# Side-chain swaps in a minibinder against a CheY-like response regulator

The target was a CheY-like response regulator from Methanocella arvoryzae, or possibly one domain of it.

Target sequence: MSDGDDKKPFVAIVDDEPDLQKLYRLAISSRGYPISYIASDGTDALEKQSKANHKPDIVIIDHRMPTKNGVETTKEILATTPATRIIFVSADEAVEKEAIEAGATKFLKKPISLKDLLRNIDEEAKKVSA

Starting binder sequence: PESFYEALERLKEYFSEMGIPFESVEEFRRFLEDAREDAEENGDGSEEDLEELFREFARLAEENGGESAIWRR

Co-folded model of the target and the binder:
Amino acid sequence: MSDGDDKKPFVAIVDDEPDLQKLYRLAISSRGYPISYIASDGTDALEKQSKANHKPDIVIIDHRMPTKNGVETTKEILATTPATRIIFVSADEAVEKEAIEAGATKFLKKPISLKDLLRNIDEEAKKVSA
Amino acid sequence: PESFYEALERLKEYFSEMGIPFESVEEFRRFLEDAREDAEENGDGSEEDLEELFREFARLAEENGGESAIWRR
Repeated sequence: MSDGDDKKPFVAIVDDEPDLQKLYRLAISSRGYPISYIASDGTDALEKQSKANHKPDIVIIDHRMPTKNGVETTKEILATTPATRIIFVSADEAVEKEAIEAGATKFLKKPISLKDLLRNIDEEAKKVSA
Repeated sequence: PESFYEALERLKEYFSEMGIPFESVEEFRRFLEDAREDAEENGDGSEEDLEELFREFARLAEENGGESAIWRR
């Protein structure tokens, strides 16, 4: 019965910018969160989601990505793992309504500091064990 | 030349342009220190890419002033 332990939730990162992937990985790991996977686009994310040994409790998704955008990816992740909490990040606030309708639990408009990103991850993490 | 802080400033500005600002160079430096310390203590969940990033930042700091003797391992 490992679900009630004091383990930190697993986090996944979906963003097509390699330098941002590295920065997010560094920030999230340094906060003590284990990383489930890092994906470069929505198609990559769905493949890794299905194969992950520890599926993520929290997924950070950028909207603008090649092949499959963040809204499409959000819908498909939640179709198979509905308990997943999605933090949607975009410079385009016009997509917020669509992201929330797709099931995202938070929408964060860029620019956003790593401090604020981590605070939002902490808030979502508190809700994971419900 | 003391370009250690200049290198950190440029990295800070680079990420700010990508939408991830830091409040100060001190905040960025502390973030790097915390991340390195975490990687050394736990090691679980860390990937080779994360260690390579730590090494890149450590090399950059070493080249720019040697202030980062703690990064040299």

All structures and binding effects described here were computed rather than measured.

## Design 1

Y14Q + D34A + D38E + D49N was predicted to be unfavorable for binding. In the starting design, binder Tyr14 hydrogen-bonded to target Asp19, and binder Asp49 formed a salt bridge with target Arg25. Binder Asp38 rested against target Ser30, which Asp34 only grazed. The variant had no reliable pose, but losing the aromatic ring and the charge pair may have cost it.

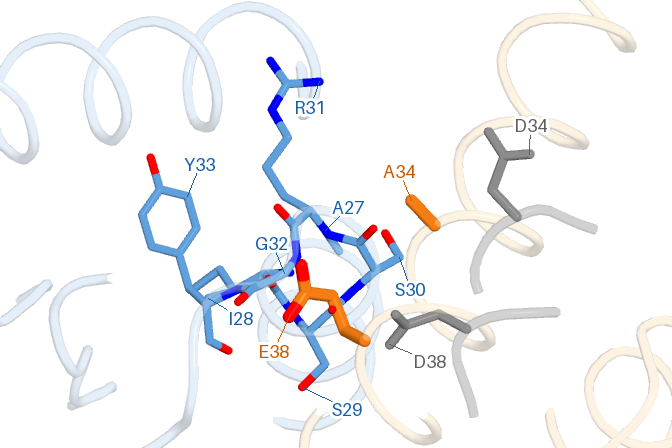
D38E and D34A near target Ser29, Ser30 and Arg31, overlaid on the earlier pose, with old side chains gray, new ones orange and target residues blue. Here and below, any dashes link polar atoms that lie close in one sampled model; the description keeps to bonds found in a majority of the models.

## Design 2

F22Y + L50I + F54M was likely a setback for predicted affinity. Binder Phe22 had lain against target Leu23 and Leu114, while binder Leu50 and Phe54 met target Leu26. The new complex was too uncertain to interpret. A hydroxyl among leucines, or reshaped packing around Leu26, could have been responsible.

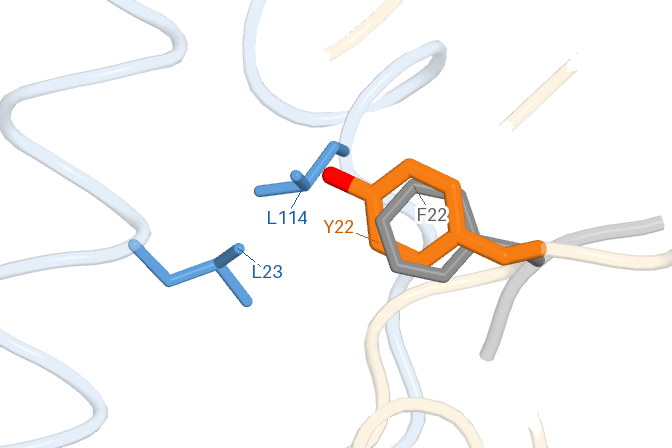
F22Y beside target Leu23 and Leu114, overlaid on the earlier pose.

## Design 3

For F15Y + F31E + L32Y + F57L, the predicted outcome was a loss of affinity. Binder Phe31 had covered target Leu23, Leu26, Ala27 and Leu114. Binder Phe15 had met target Asp19 and Leu23, Phe57 touched target Leu26, and Leu32 brushed it. No dependable pose emerged. Placing a carboxylate on a nonpolar patch was a plausible cause, although it was not tested alone.

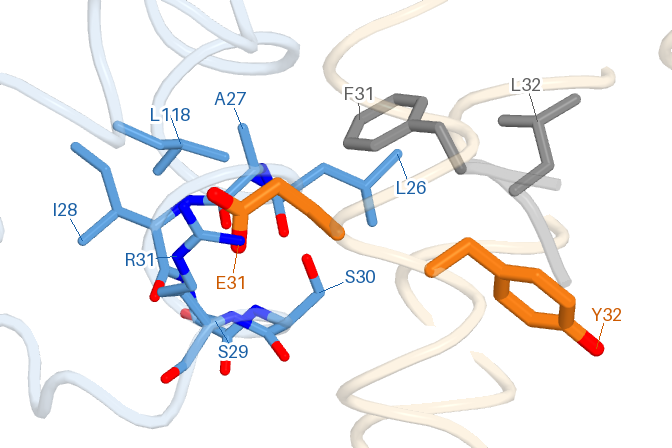
F31E and L32Y near target Leu26, Ala27 and Ser30, overlaid on the earlier pose.

## Design 4

Relative to the running best, Y14A + D34S + L50Q lowered the computed affinity. Alanine could not reproduce the hydrogen bond from binder Tyr14 to target Asp19, and glutamine put a polar amide where binder Leu50 had met target Leu26. Binder Asp34 had been peripheral, so the other swaps seemed likelier causes, though the binding mode was unresolved.

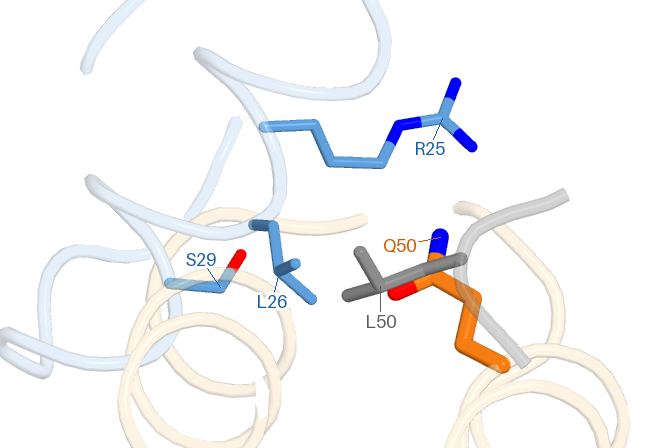
L50Q near target Arg25, Leu26 and Ser29, overlaid on the earlier pose.

## Design 5

I20V + F31A + D38Q + E47Y destabilized the modelled complex. Binder Ile20 had nestled among target Leu20, Leu23, Tyr24 and Leu114, and shrinking it along with Phe31 probably left that hydrophobic surface poorly covered. Binder Asp38 had touched target Ser30, while Glu47 had no lasting contact. The variant could not be placed with confidence.

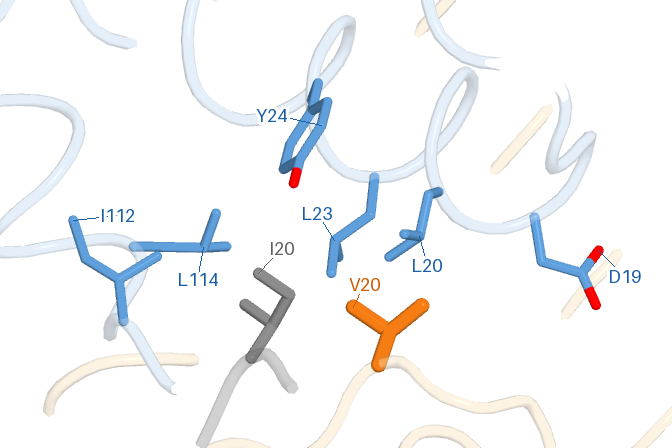
I20V among target Leu20, Leu23, Tyr24 and Leu114, overlaid on the earlier pose.

## Design 6

F22I + E27K + F31H + D34K was unfavorable for predicted binding, and its pose was uncertain. Binder Phe22 and Phe31, which had shared target Leu23 and Leu114, gave way to a smaller aliphatic group and a more polar ring. The new lysines replaced acids that had skimmed target Lys115 and Ser30. Poorer packing or repulsion from Lys115 may have contributed.

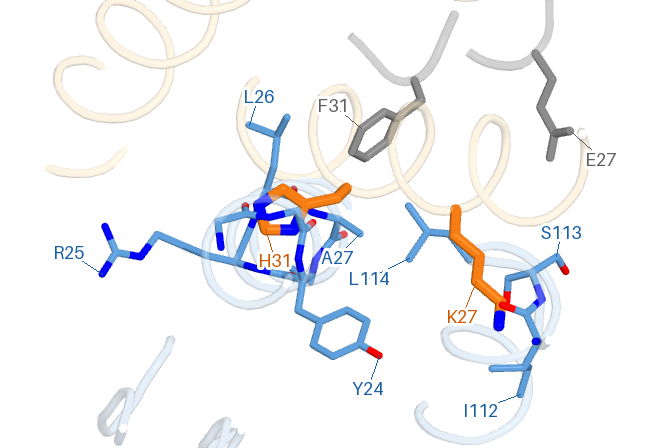
F31H and E27K near target Leu23, Leu26, Ala27 and Leu114, overlaid on the earlier pose.

## Design 7

A35N + L53W + F54M was likely a setback in the model. All the replaced binder residues had contacted target Leu26, and Leu53 also reached target Lys22. A polar asparagine and a bulky tryptophan may have fitted badly around that leucine, but there was no trustworthy pose to confirm it.

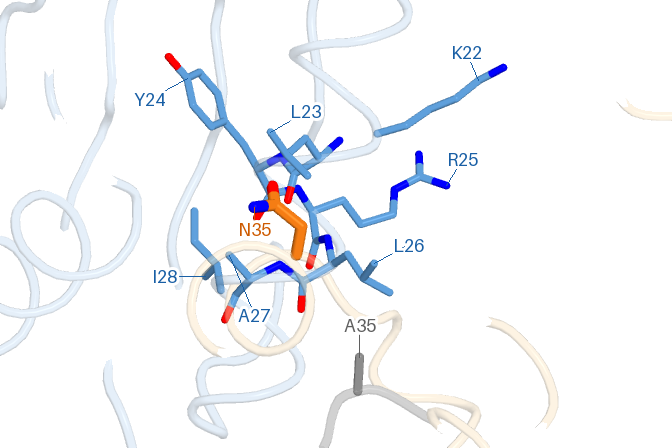
A35N near target Leu23, Leu26 and Ala27, overlaid on the earlier pose.

## Design 8

For M18Y alone, the prediction was a loss of affinity. Binder Met18 had lain against target Glu17 and Leu20. Although the new contacts could not be determined, the result suggested that a flexible, nonpolar chain suited this site better than a broad, rigid ring.

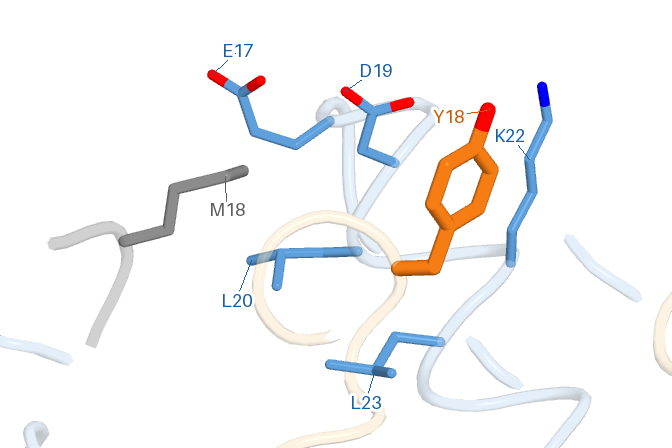
M18Y near target Glu17, Asp19 and Leu20, overlaid on the earlier pose.

## Design 9

With Y14A + M18D + P21I, predicted affinity fell below that of the running best. The swaps removed the binder's tyrosine at target Asp19, put an acid where Met18 had met target Glu17 and Leu20, and replaced the proline lying along target Pro111, Ile112 and Ser113. No convincing pose was found, and this design alone could not separate their effects.

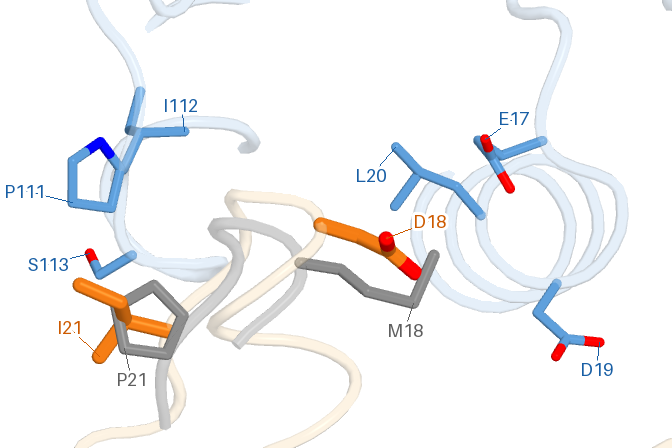
P21I and M18D with target Glu17, Leu20, Pro111, Ile112 and Ser113.

## Design 10

P21I by itself stabilized the predicted complex and became the running best. Binder Ile21 kept the proline's packing against target Ile112 and Ser113 and added backbone hydrogen bonds with target Ile112 and Leu114. Unlike proline, isoleucine has a backbone NH to donate, which probably helped the loops pair.

Elsewhere, binder Met18 gained a backbone hydrogen bond to target Lys110, Glu23 a salt bridge with target Lys115, and Asp38 a hydrogen bond to target Ser30, while Leu53 lost touch with target Leu26. The loss in design 9 therefore pointed to Y14A, M18D or both.

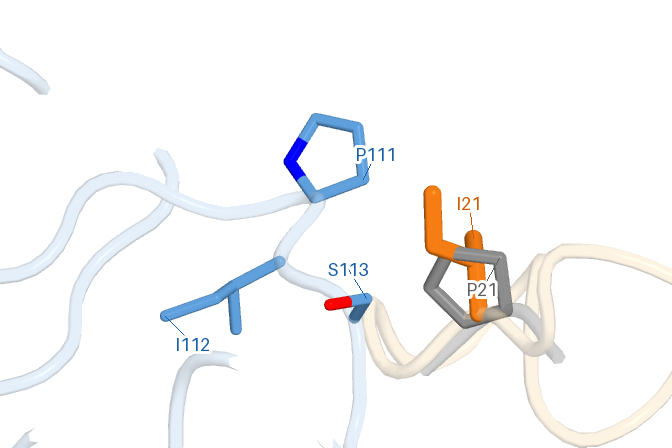
P21I beside target Pro111, Ile112 and Ser113.

## Design 11

E27D was about neutral for predicted binding and was not retained. Binder Glu27 had only grazed target Lys115, and the shorter aspartate made no persistent contact. So marginal an interaction apparently contributed little.

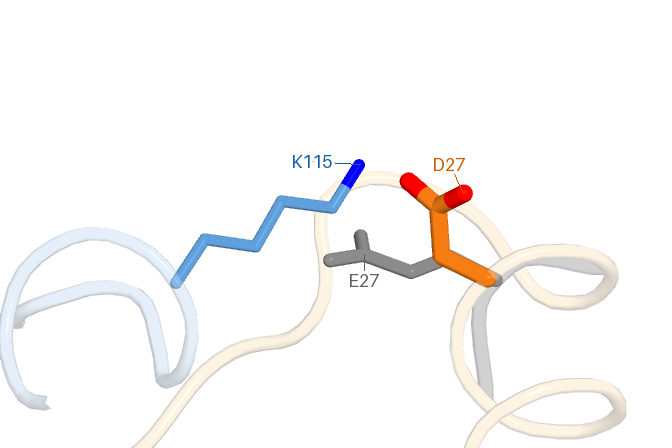
E27D near target Lys115.

## Design 12

Y14H + F15W + F31A + D38N was likely a large setback for computed affinity. It altered binder Tyr14 and Asp38, which had hydrogen-bonded to target Asp19 and Ser30, and enlarged Phe15, which lay against target Asp19, Leu20 and Leu23. It also stripped the Phe31 ring from the target's leucine patch. The pose became unreliable, perhaps through combined crowding and lost packing.

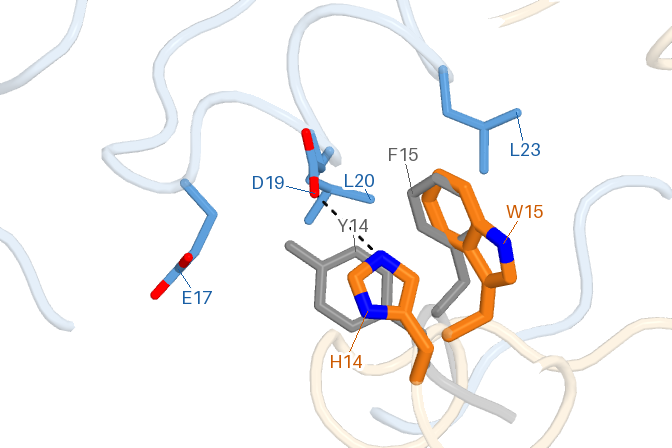
F15W and Y14H near target Glu17, Asp19, Leu20 and Leu23.

## Design 13

For D38Y + D49E + F54A, the predicted outcome was essentially no change in affinity, and the running best stood. Binder Tyr38 traded the aspartate's hydrogen bond to target Ser30 for one to the backbone of Ser29, and spread across Ser29, Ser30 and Gly32. Binder Glu49 kept the salt bridge with target Arg25 but lost packing against Lys22 and Leu26. Position 54 had no regular contact before or after.

Binder Phe15 also lost target Leu20, and the bridge from binder Glu23 to target Lys115 disappeared. Gains and losses may have cancelled.

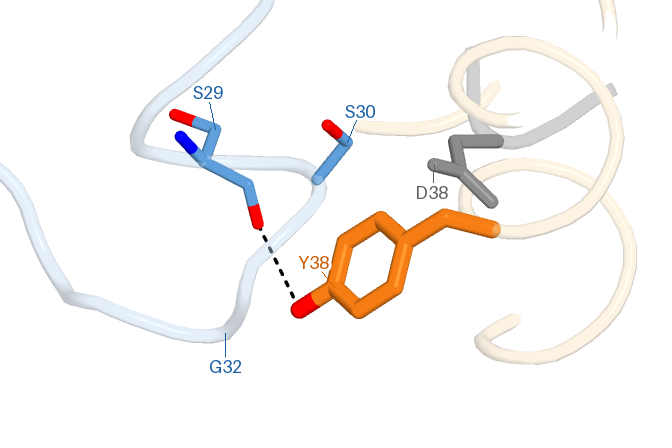
D38Y with target Ser29, Ser30 and Gly32.

## Design 14

Relative to the running best, Y14N + I21Y + F31Q + D49M sharply lowered the expected affinity. Small polar groups replaced the binder's rings at target Asp19 and the leucine patch, a bulky tyrosine replaced Ile21 along target Pro111 to Ser113, and methionine could not form a salt bridge with target Arg25. Without a credible pose, the loss could not be assigned to any one swap.

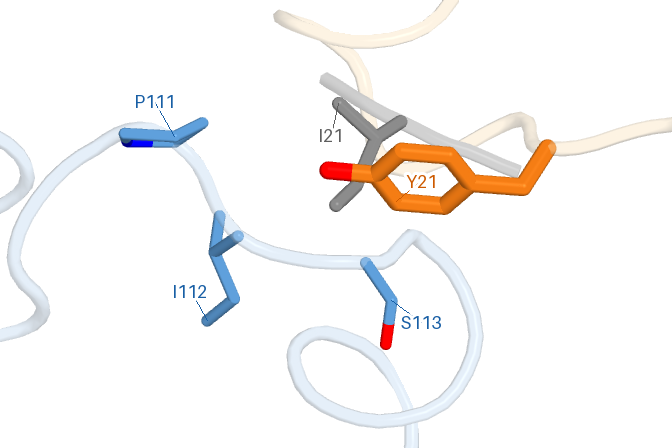
I21Y beside target Pro111, Ile112 and Ser113, overlaid on the earlier pose.

## Design 15

I21V + E23R + A35L + E52K destabilized the computed complex. Binder Val21 kept its backbone hydrogen bond with target Ile112 but not that with Leu114. The charge reversals at binder positions 23 and 52 removed salt bridges with target Lys115 and Lys22, respectively. Binder Leu35 still touched target Leu26, and Leu53 regained it.

Binder Ile20 and Phe22, however, lost target Leu23, and Asp38 lost its hydrogen bond to target Ser30. Weaker charge pairing and a looser loop probably both mattered.

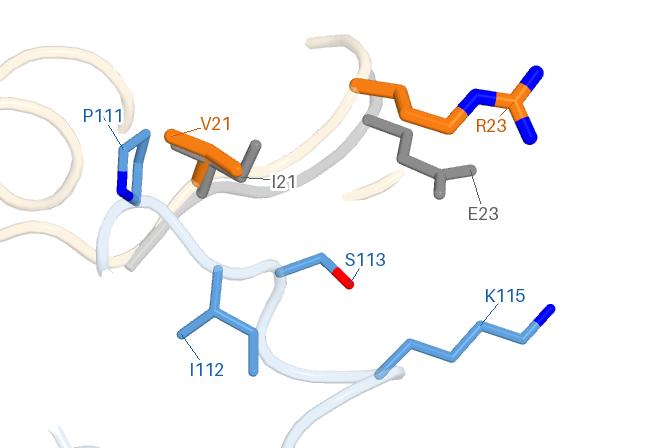
I21V and E23R with target Pro111, Ile112, Ser113 and Lys115.

## Design 16

I20M + E23Y + G45N + L50F was predicted to be strongly unfavorable for binding. It reshaped binder Ile20 within the target's hydrophobic patch, removed the acid paired with target Lys115, and enlarged binder Leu50 at target Leu26. Binder Gly45, at the fringe of target Arg25, also acquired a side chain. Any of these may have disturbed the fit, as no clear pose remained.

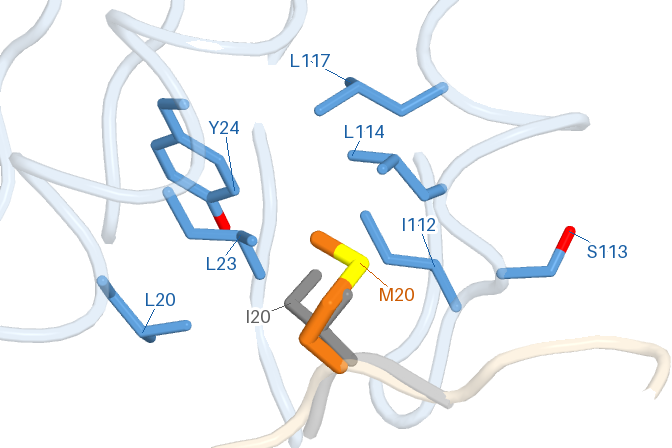
I20M among target Leu20, Leu23, Tyr24 and Leu114.

## Design 17

E27D + F28L + D38Y + E56R was likely an improvement in predicted affinity and became the running best. Binder Arg56 formed a salt bridge with target Asp19, where the like-charged glutamate had made no stable contact. Binder Tyr38 gave up the hydrogen bond to target Ser30 but lay against Ser29 and Ser30, and Ile21 gained target Pro111. Binder Asp27 only brushed target Lys115, and position 28 stayed out of contact.

Because E27D and D38Y had each appeared in neutral designs, the new charge pair was the most plausible source of the gain, although E56R was not isolated.

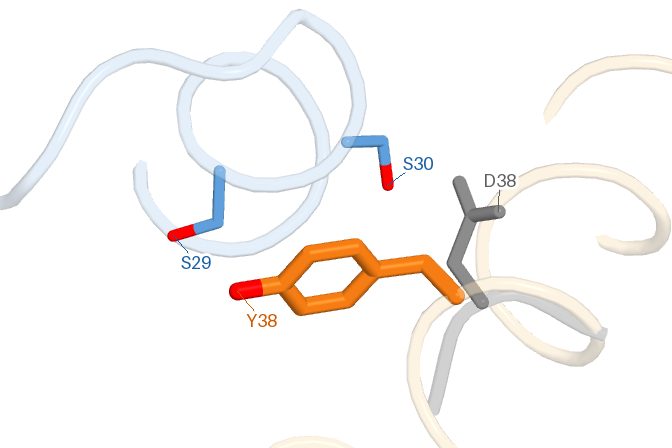
D38Y beside target Ser29 and Ser30.

## Design 18

For M18D + Y38I + S46D + R56A, the predicted outcome was a large loss of affinity. Binder Asp18 kept contact with target Leu20 and the backbone hydrogen bond to Lys110, but brought its negative charge close to target Glu17. Binder Ala56 could not sustain the bridge to target Asp19, and Ile38 touched target Ser30 but not Ser29.

Binder Asp46 gained a salt bridge with target Arg25, while Asp44 lost its backbone hydrogen bond to that residue. Worse electrostatics at Glu17 and Asp19 probably outweighed the new bridge.

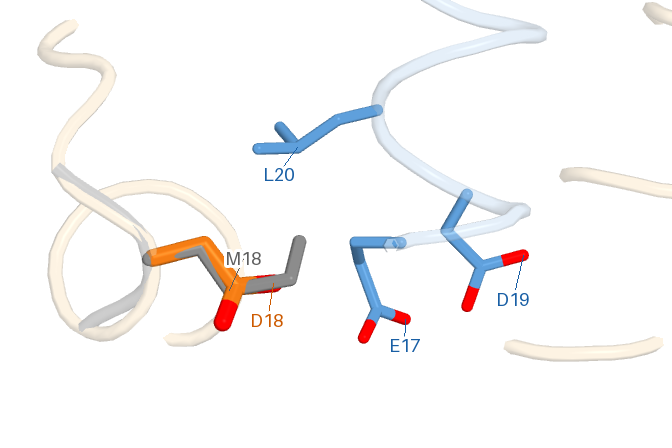
M18D with target Glu17, Asp19 and Leu20.

## Design 19

Relative to the running best, E2S + S46A + F57M greatly raised the predicted affinity, and all its swaps were kept. The contacts did not explain this. Binder positions 2 and 57 had no sustained contact before or after, and Ala46, like the serine, only skimmed target Arg25 and Leu26. Alanine's preference for helices or altered packing within the binder might have helped indirectly.

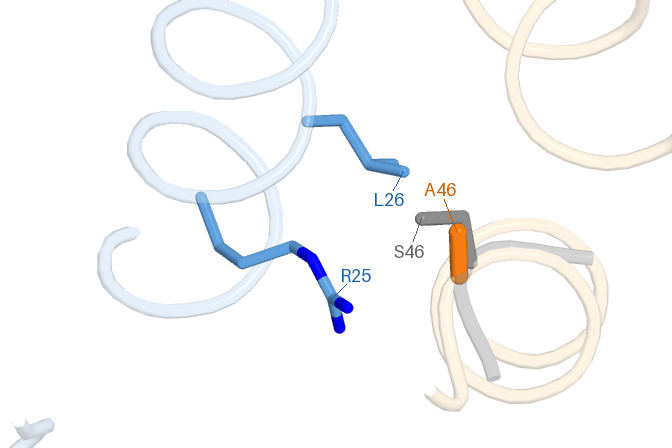
S46A near target Arg25 and Leu26.

## The final design and what the target favored

Design 19 was the best overall, with a confidently modelled interface and far better predicted binding than the start. It carried E2S + P21I + E27D + F28L + D38Y + S46A + E56R + F57M.

Final binder sequence: PSSFYEALERLKEYFSEMGIIFESVEDLRRFLEDAREYAEENGDGAEEDLEELFRRMARLAEENGGESAIWRR

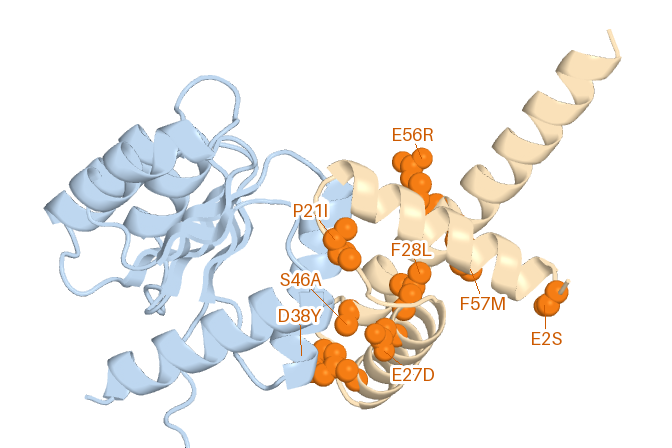
The final complex, with the target pale blue, the binder pale orange and side chains that differ from the start as orange spheres.

The predictions favored nonpolar cover for target Leu20, Leu23, Tyr24, Leu26, Ala27 and Leu114. Binder Phe15, Met18, Ile20, Phe22 and Phe31 supplied most of it, with Ala35, Leu50 and Leu53 around Leu26. They also favored backbone pairing of binder Gly19 and Ile21 with target Ile112, and of Ile21 with Leu114. Isoleucine in place of proline at position 21 was the only gain traced to a single swap.

Around this core, the predictions favored complementary polar groups: binder Tyr14 and Arg56 at target Asp19, and binder acids at positions 44 and 49 for target Arg25, 23 for Lys115 and 52 near Lys22. Binder position 38 accommodated aspartate or tyrosine beside target Ser30.

The changes to avoid were tyrosine or an acid at binder position 18, small or polar replacements for Phe31, loss of Tyr14, and positive charges facing the target's lysines. Apart from M18Y, these were tested only in combination, so each was an inference from grouped predictions.